Fitting a nanobody to a helix and strand surface of an MFS transporter

A protein surface that mixes carboxylates and amides with hydrocarbon patches poses an awkward problem: a binder must cover the greasy parts without stranding the polar groups away from water. The site considered here, on an MFS transporter from Methanobacteriaceae, spreads such a mixture over helices, a strand and loops. All structures and outcomes below are model predictions, and none comes from an experiment.

The target sequence, possibly one domain of the protein, is: MRRKKYEVTDFNTMIQIIDSSTTVRLGFNTDNIPYIVPLSFGYEVVDGTIILYVHSASEGHKVDLISKNSQIKVEFDNFIKYYSVGHNFTCSYNSLMAEGKIEAILDDDEKLKALNLLLNHCDFSKKIDSNAKCMKITNVYKITLSNLSCKVHD

The starting nanobody, numbered sequentially and not by an antibody scheme, is: EVQLVESGGGLVQPGGSLRLSCAASGRGFSRYSLAWFRQAPGQEREFVAGILSRDGTTLYADSVRGRFTNSRDNSKNTLYLQMNSLRAEDTAVYYCAAARVVTDRDLKLLRLLTYWGQGTLVTVSS

Predicted starting complex, target first:
């Protein structure tokens, strides 16, 4: 039997976890040991679907993994504090798990939008335009989330 | 984290005007689409007005179009609702809300709004 005490199904709570997070963990399938990478991200909600945006500065291991399998695991978590309840020591936290489909963004207009959403989420106030150097040197991906599960422990 | 605080509610006669404010603390408003909702006693919360973050497009419910004006001041992290020609049926608690949604349909859906204020009461009565 699964413990459901901390399970949350409310969409707004799930979005608050994402919005308050600075990084996301992406889990890629491999033939052996899973590959997990933390990345900065941006996001938006489109027609009730959560879309994440991430970037990579160069070719590498995750580019190869994406070409083999675009289905990934997505994880957010936030630790809040430790506290005592009677004789027990416990903590406040939240976490969100999702499945994701990761796809490269090839269109320059879409890439520009994604990069600015990412910069905005990271509290960087400067916007970039189509002439910015990062438009040429950065791989940008979108990740469409599904099958979300969420826990909140106050 | 984002906290939203509404102010400017009160008692006003029919035909009068009020201006509501919603101030953000923490993160600024520039990243979010913003909306006003209202709730009369015994009714569900309903959309009043909105501003999309994507392009600044303003939206209004049919019942308030032409009477209410929605605006934002990103330098002050404040959303405003100018309410003119007030009617008894405008009596409600007014809430401001914020979300990273991109379409007008999504901004009108209660379940997609991420942050909510606690509300400010507007009473229109002679």
């Amino acid at each position: 039997m699964r413990r459901k005490k901390y399970e949350v199904t409310d969409f707004n709570t799930m979005i608050q976890i994402i919005d308050s997070s600075t990084t996301v963990r992406l889990g890629f399938n491999t033939d052996n040991i899973p590959y997990i990478v933390p990345l900065s991200f941006g996001y938006e909600v489109v027609d009730g679907t959560i879309i994440l945006y991430v970037h990579s500065a160069s070719e590498g291991h995750k580019v190869d993994l994406i070409s083999k399998n675009s289905q990934i695991k997505v994880e957010f978590d936030n630790f809040i504090k430790y506290y005592s309840v009677g004789h027990n020591f416990t903590c406040s936290y939240n976490s969100l798990m999702a499945e994701g489909k990761i796809e490269a963004i090839l269109d320059d207009d879409e890439k520009l939008k994604a990069l600015n959403l990412l910069l905005n989420h990271c509290d960087f106030s400067k916007k970039i335009d189509s002439n910015a150097k990062c438009m040429k040197i950065t791989n940008v991906y979108k990740i469409t989330l599904s099958n979300l599960s969420c826990k909140v422990h106050d | 984290e984002v906290q939203l605080v509404e102010s400017g509610g009160g008692l006003v006669q029919p035909g009068g005007s009020l201006r509501l404010s919603c101030a953000a603390s923490g993160r600024g408003f520039s990243r979010y689409s913003l909306a006003w909702f209202r709730q009369a006693p015994g009714q569900e919360r309903e959309f009043v007005a909105g501003i999309l973050s994507r392009d600044g497009t303003t939206l209004y419910a049919d019942s308030v179009r032409g009477r209410f004006t929605n605006s934002r001041d990103n330098s002050k992290n404040t959303l405003y609702l100018q309410m003119n020609s007030l009617r008894a049926e405008d009596t409600a608690v007014y809430y401001c809300a914020a979300a990273r949604v991109v379409t007008d349909r999504d901004l009108k859906l209660l379940r997609l709004l991420t942050y909510w204020g606690q509300g400010t009461l507007v009473t229109v009565s002679s």

At the start, the binder's CDR1 loop meets target Asp19, Asn120, His121 and Asp123. Its CDR3 follows the target strand from Tyr43 to Val46, reaches the loop at Asp47 and Gly48, and lies against the helix bearing Phe11 to Asp19.

Round 1 tries R31Y. Binder Arg31 rests on target Asn120, hydrogen bonds to its backbone and forms a salt bridge with Asp123. Predicted affinity rises, and the swap is kept. Tyr31 lies against target Leu117, Asn120 and Lys127, which suggests that a ring covering this patch is worth more than the ion pair it displaces.

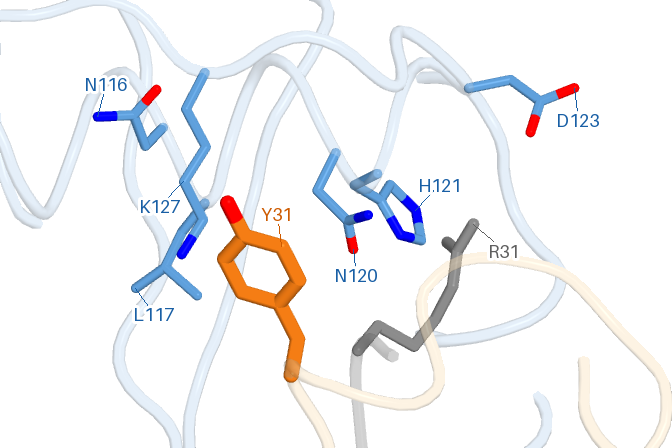
R31Y near target Leu117, Asn120, Asp123 and Lys127, with the old side chain gray, the new one orange and target residues blue. Dashes in these pictures mark polar contacts in a single prediction; only those that persist from model to model count as bonds in the text.

Round 2 makes R27Q+L113R. Binder Arg27 pairs with target Asp123, and the backbone of Leu113 hydrogen bonds to target Asn12. The variant is far inferior to the running best by the score. It has no reliable modelled pose, so contacts cannot show which swap is responsible.

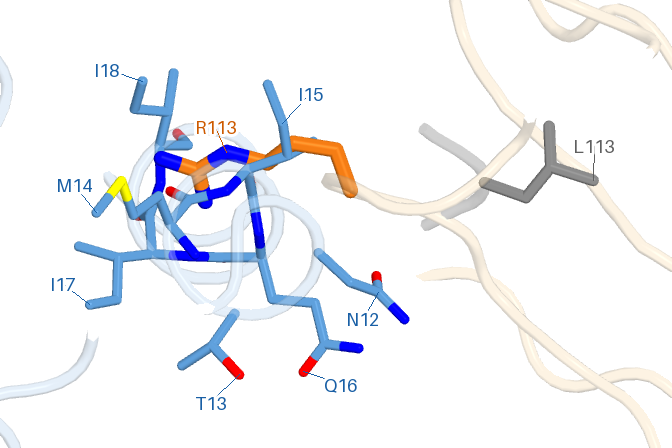
L113R laid onto the earlier pose, near target Asn12 and Gln16.

Round 3 combines Y32F+R100K. Binder Tyr32 hydrogen bonds to target Asp19, while Arg100 leans on target Tyr43, pairs backbones with Val45 and hydrogen bonds to Asn120. The swaps are expected to enhance affinity, and both carry forward. Lys100 keeps the Tyr43 and Val45 contacts, and Phe32 only grazes Asp19 and Tyr43. The contacts do not explain the gain, though the lost hydrogen bonds may have poorly repaid the cost of shedding water.

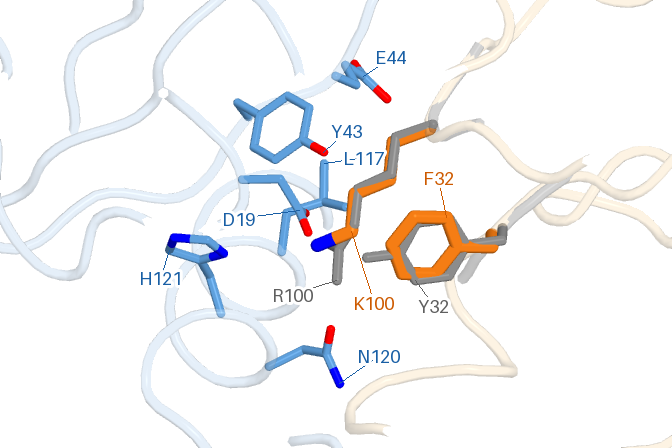
Y32F+R100K with target Asp19, Tyr43 and Asn120.

Round 4 introduces G28N+S30F+R111S. Binder Gly28 brushes target Asn120, Ser30 has no steady partner, and Arg111 skims target Phe11 and Asn12. The result is superior by the score and becomes the running best. Asn28 now sits against Asn120 and hydrogen bonds to it, Phe30 takes over target Lys127 from Tyr31, and Ser111 remains peripheral. Binder Arg27 also moves its salt bridge from Asp123 to Asp19. A better seated CDR1 is a plausible cause, but no swap is isolated.

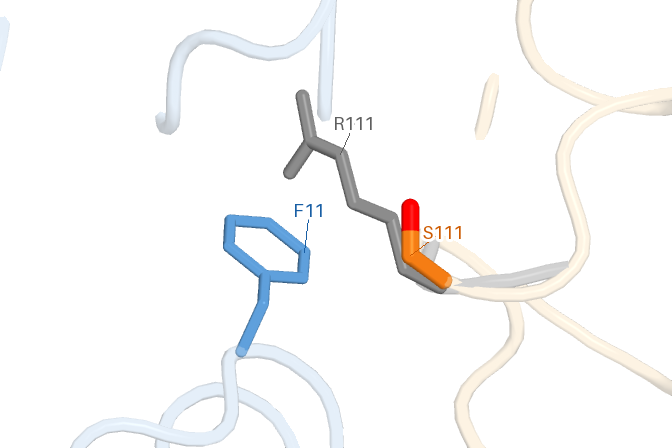
R111S beside target Phe11.

Round 5 tests Y31Q+V102Y. Binder Tyr31 now covers target Asn116, Leu117 and Asn120, while Val102 touches target Glu44 and Val46 and pairs backbones with Val45. Predicted affinity falls sharply, and the binder cannot be placed with confidence. Either the loss of a ring or added bulk on the strand could be responsible.

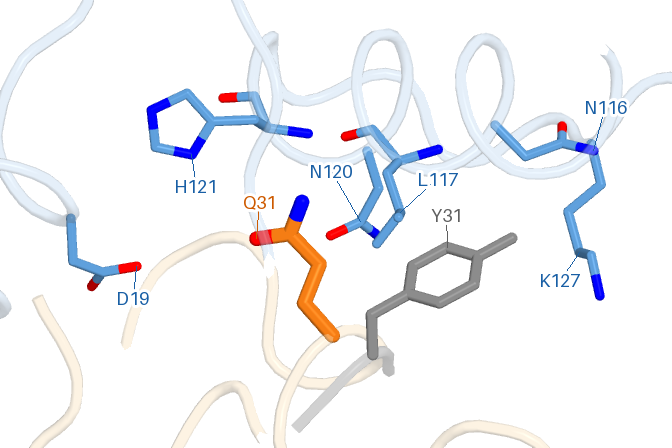
Y31Q superimposed on the earlier pose, near target Asn116, Leu117 and Asn120.

Round 6 applies R27N+F30E+L113H. Binder Arg27 engages target Asp19 and His121, Phe30 lies on target Lys127, and the Leu113 backbone bonds to target Asn12. The set is expected to reduce affinity greatly. Glu30 forms a salt bridge with Lys127, but Asn27 merely grazes Asp123, and both His113 and binder Thr114 lack the earlier backbone bonds to Asn12. The new ion pair apparently cannot offset these losses.

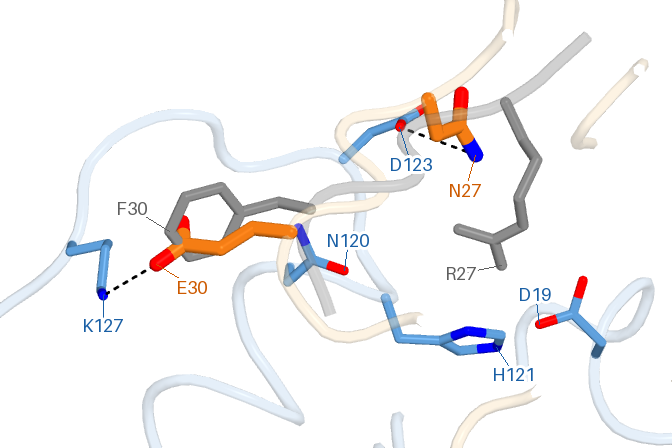
R27N+F30E with target Asp19, His121, Asp123 and Lys127.

Round 7 makes R27Y+T114Y. Binder Arg27 holds target Asp19 and His121, while Thr114 rests on target Ile15 and Gln16 and bonds through its backbone to Asn12 and Gln16. By the score, this design is much inferior. Tyr27 hydrogen bonds to Asp19, and Tyr114 spreads along the helix and hydrogen bonds to target Tyr43, with further bonds appearing elsewhere. These contacts give no clear explanation, although the lost salt bridge or crowding at position 114 may contribute.

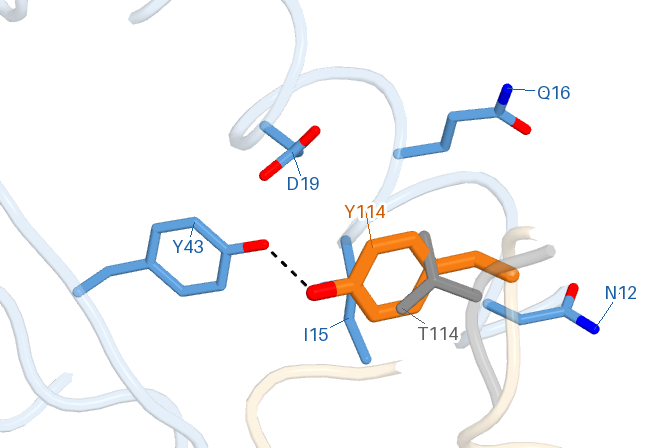
T114Y among target Asn12, Ile15, Gln16, Asp19 and Tyr43.

Round 8 tries L112D+Y115V. Binder Leu112 contacts target Phe11 and Gly48, and Tyr115 lies over target Gln16 and Asp19, hydrogen bonding to the latter. Predicted affinity falls steeply, with no dependable pose. A carboxylate probably suits Phe11 poorly, and valine lacks the reach and hydroxyl of tyrosine.

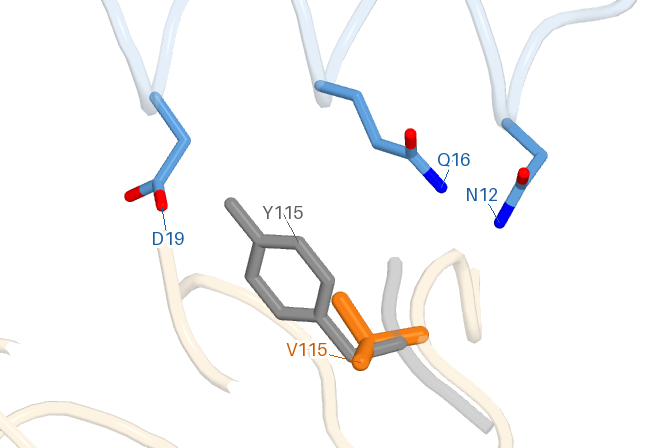
Y115V laid onto the earlier pose, beside target Asn12, Gln16 and Asp19.

Round 9 brings Y31W+V101Y+T114L. Binder Tyr31 covers the patch around target Leu117, Val101 touches target Val45, and Thr114 meets target Asn12, Ile15 and Gln16. The variant is far inferior by the score, and its placement is uncertain. Each swap adds bulk, so overfilling is a reasonable guess.

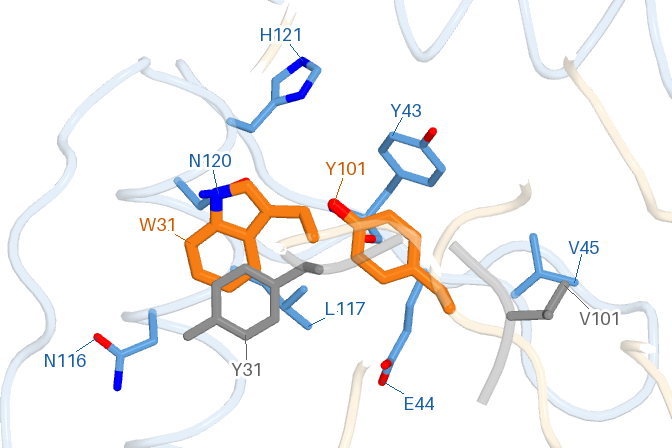
Y31W+V101Y overlaid on the earlier pose, with target Val45, Leu117 and Asn120.

Round 10 tests F30N+Y31L+L113N. The binder's two rings cover target Lys127, Asn116, Leu117 and Asn120, and the Leu113 backbone bonds to target Asn12. These swaps are expected to reduce affinity severely. No trustworthy pose emerges, perhaps because CDR1 gives up both of these broad aromatic faces.

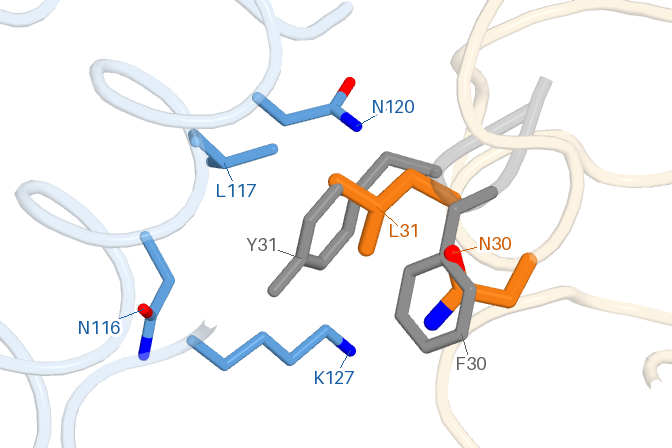
F30N+Y31L with target Asn116, Leu117, Asn120 and Lys127.

Round 11 pairs Y31R+K100M. Binder Tyr31 lies on the target helix at Leu117, and Lys100 meets the target strand at Tyr43 and Val45. Predicted affinity falls a long way, and the model finds no settled arrangement. Undoing the swap from round 1 probably hurts, while the effect of removing the lysine charge cannot be separated.

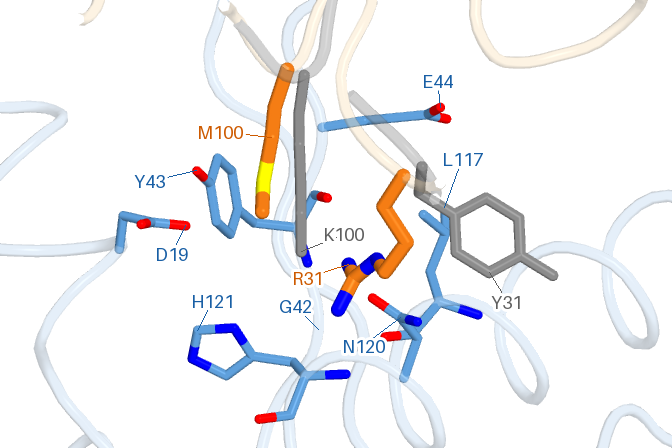
Y31R+K100M laid onto the earlier pose, near target Asp19, Tyr43 and Asn120.

Round 12 restores two starting residues with N28G+Y31R. Binder Asn28 hydrogen bonds to target Asn120, which Tyr31 covers along with Asn116 and Leu117. The design is greatly inferior by the score. Gly28 only skims target Asp123, and Arg31 touches Asn120, bonds to His121 and takes the Asp19 salt bridge from binder Arg27. Binder Phe30 slides from Lys127 to target Phe124 and Ser125, and Asp106 loses its bond to target Gly48. The arginine seems to compete for a partner already served, leaving Leu117 uncovered.

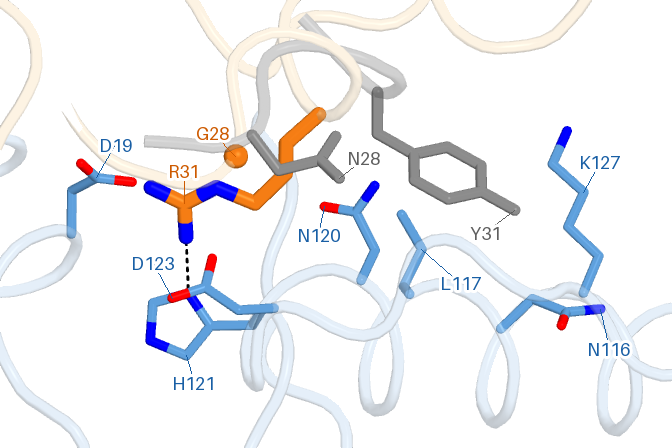
N28G+Y31R with target Asp19, Asn120, His121 and Asp123.

Round 13 applies Y31R+D106T+Y115F. Binder Tyr31 covers the Leu117 patch, Asp106 hydrogen bonds to the backbone of target Asp47 and Gly48, and Tyr115 bonds to target Asp19. Predicted affinity falls heavily, leaving no credible pose. Each swap could remove a useful contact, so the blame cannot be assigned.

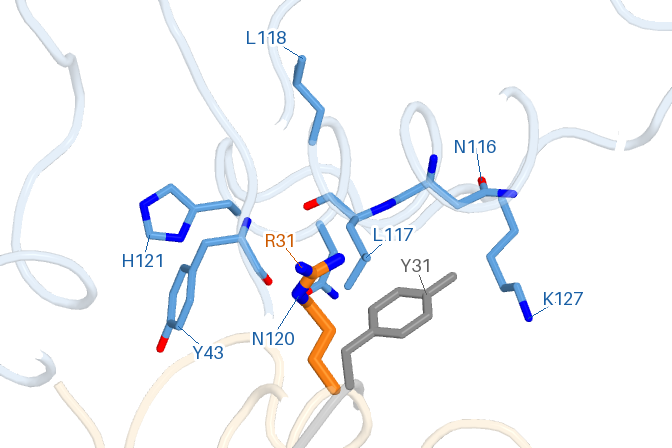
Y31R superimposed on the earlier pose, by target Asn116, Leu117 and Asn120.

Round 14 makes K100H alone, where binder Lys100 lies on target Tyr43 and pairs backbones with Val45. The swap is expected to reduce affinity strongly, and the pose becomes uncertain. A short, mostly neutral ring is probably a poor substitute for a long, flexible cation in this acidic neighborhood.

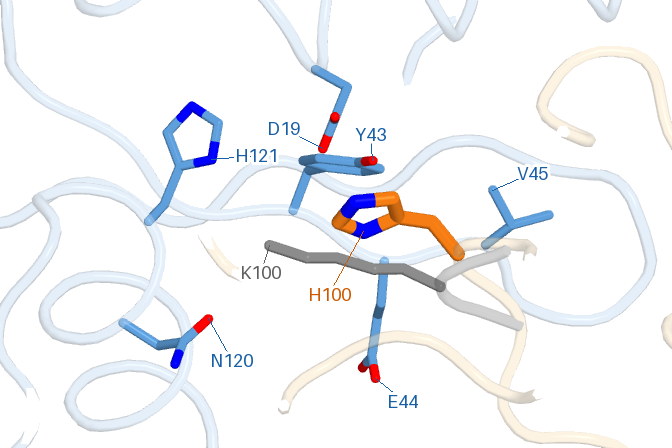
K100H overlaid on the earlier pose, with target Asp19, Tyr43, Glu44 and Val45.

Round 15 introduces F30Y+F32Y+D106Y. Binder Phe30 rests on target Lys127, Phe32 lightly touches target Asp19 and Tyr43, and Asp106 holds the target backbone at Asp47 and Gly48. The outcome is far inferior by the score, without a reliable placement. D106Y is the most drastic change chemically, but the added hydroxyls in CDR1 may also matter.

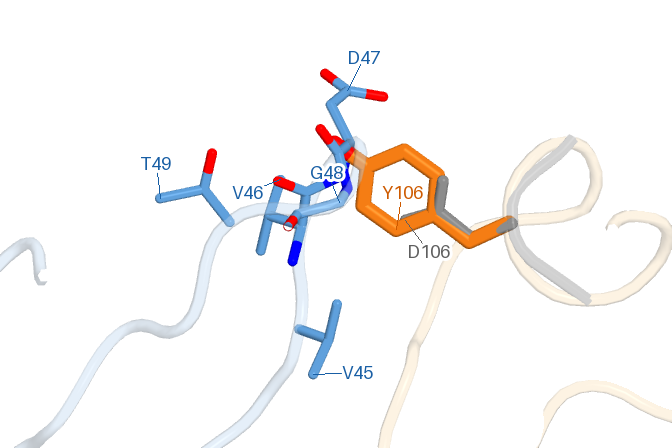
D106Y laid onto the earlier pose, beside target Val45 through Thr49.

Round 16 tries K100R+D106A. Binder Lys100 contacts target Tyr43 and Val45, and Asp106 bonds to the target loop despite the nearby negative charge of Asp47. Predicted affinity falls sharply, and no firm pose is found. Since earlier designs dock with Arg100, the missing carboxylate is the likelier cause.

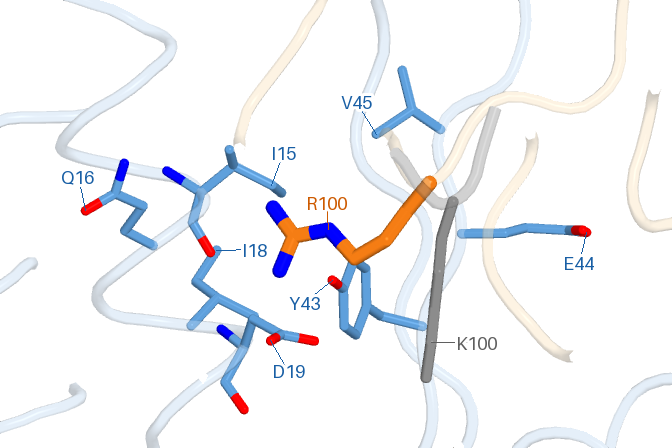
K100R superimposed on the earlier pose, near target Asp19, Tyr43 and Val45.

Round 17 combines D106Y+T114M. Binder Asp106 grips target Asp47 and Gly48, while Thr114 sits against target Ile15 and Gln16. The pair is expected to reduce affinity greatly, and the binding geometry is unresolved. Larger side chains may fit poorly at either position.

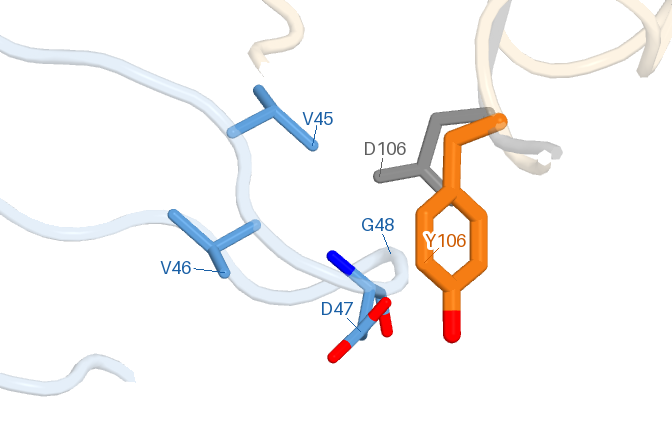
D106Y overlaid on the earlier pose, with target Val46, Asp47 and Gly48.

Round 18 tests D106H by itself, replacing the binder carboxylate that lies close to target Asp47 and bonds to the loop backbone. The variant is far inferior by the score and has no convincing pose. Backbone NH groups are good partners for a compact carboxylate, and those bonds seem to outweigh the repulsion from Asp47. This reading fits every replacement tried at position 106.

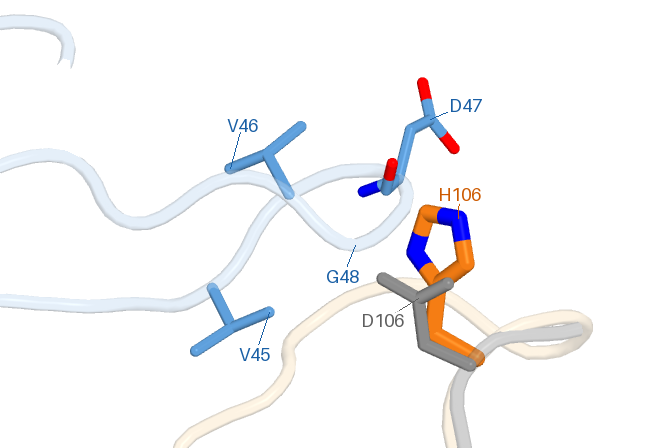
D106H laid onto the earlier pose, next to target Asp47 and Gly48.

The overall best is the design from round 4, carrying G28N+S30F+R31Y+Y32F+R100K+R111S. It is far superior to the start by the score, and its interface is predicted with confidence.

Its sequence is: EVQLVESGGGLVQPGGSLRLSCAASGRNFFYFSLAWFRQAPGQEREFVAGILSRDGTTLYADSVRGRFTNSRDNSKNTLYLQMNSLRAEDTAVYYCAAAKVVTDRDLKLLSLLTYWGQGTLVTVSS

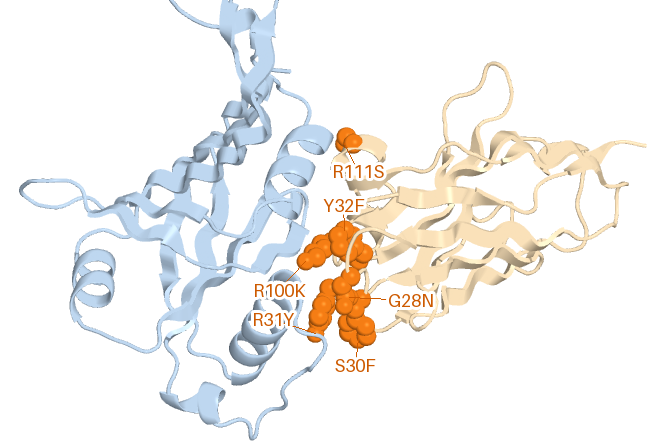
The whole final complex, with the target pale blue, the binder pale orange and side chains that differ from the start as orange spheres.

In CDR1, the predictions favor a tyrosine at binder position 31 over target Asn116, Leu117 and Asn120, the only gain traced to a single swap. Around it, they favor an amide at 28 for Asn120, a phenyl ring at 30 for Lys127 and an arginine at 27 for Asp19 and His121. Support for these, as for binder Phe32 and Ser111, comes only from combined swaps.

In CDR3, they favor lysine at 100 against target Tyr43, compact valines at 101 and 102 along the strand, and aspartate at 106 for the backbone of Asp47 and Gly48. Binder Leu112 covers target Phe11, the backbones of Leu113 and Thr114 hold Asn12, and Tyr115 bonds to Asp19. The clearest things to avoid are histidine at 100 or 106, and probably any loss of the Asp106 carboxylate. Combined swaps also argue against replacing Tyr31 or Arg27, enlarging positions 101, 102 or 114, and making 112 or 113 polar. On this surface, a new salt bridge or a wider footprint does not by itself raise predicted affinity.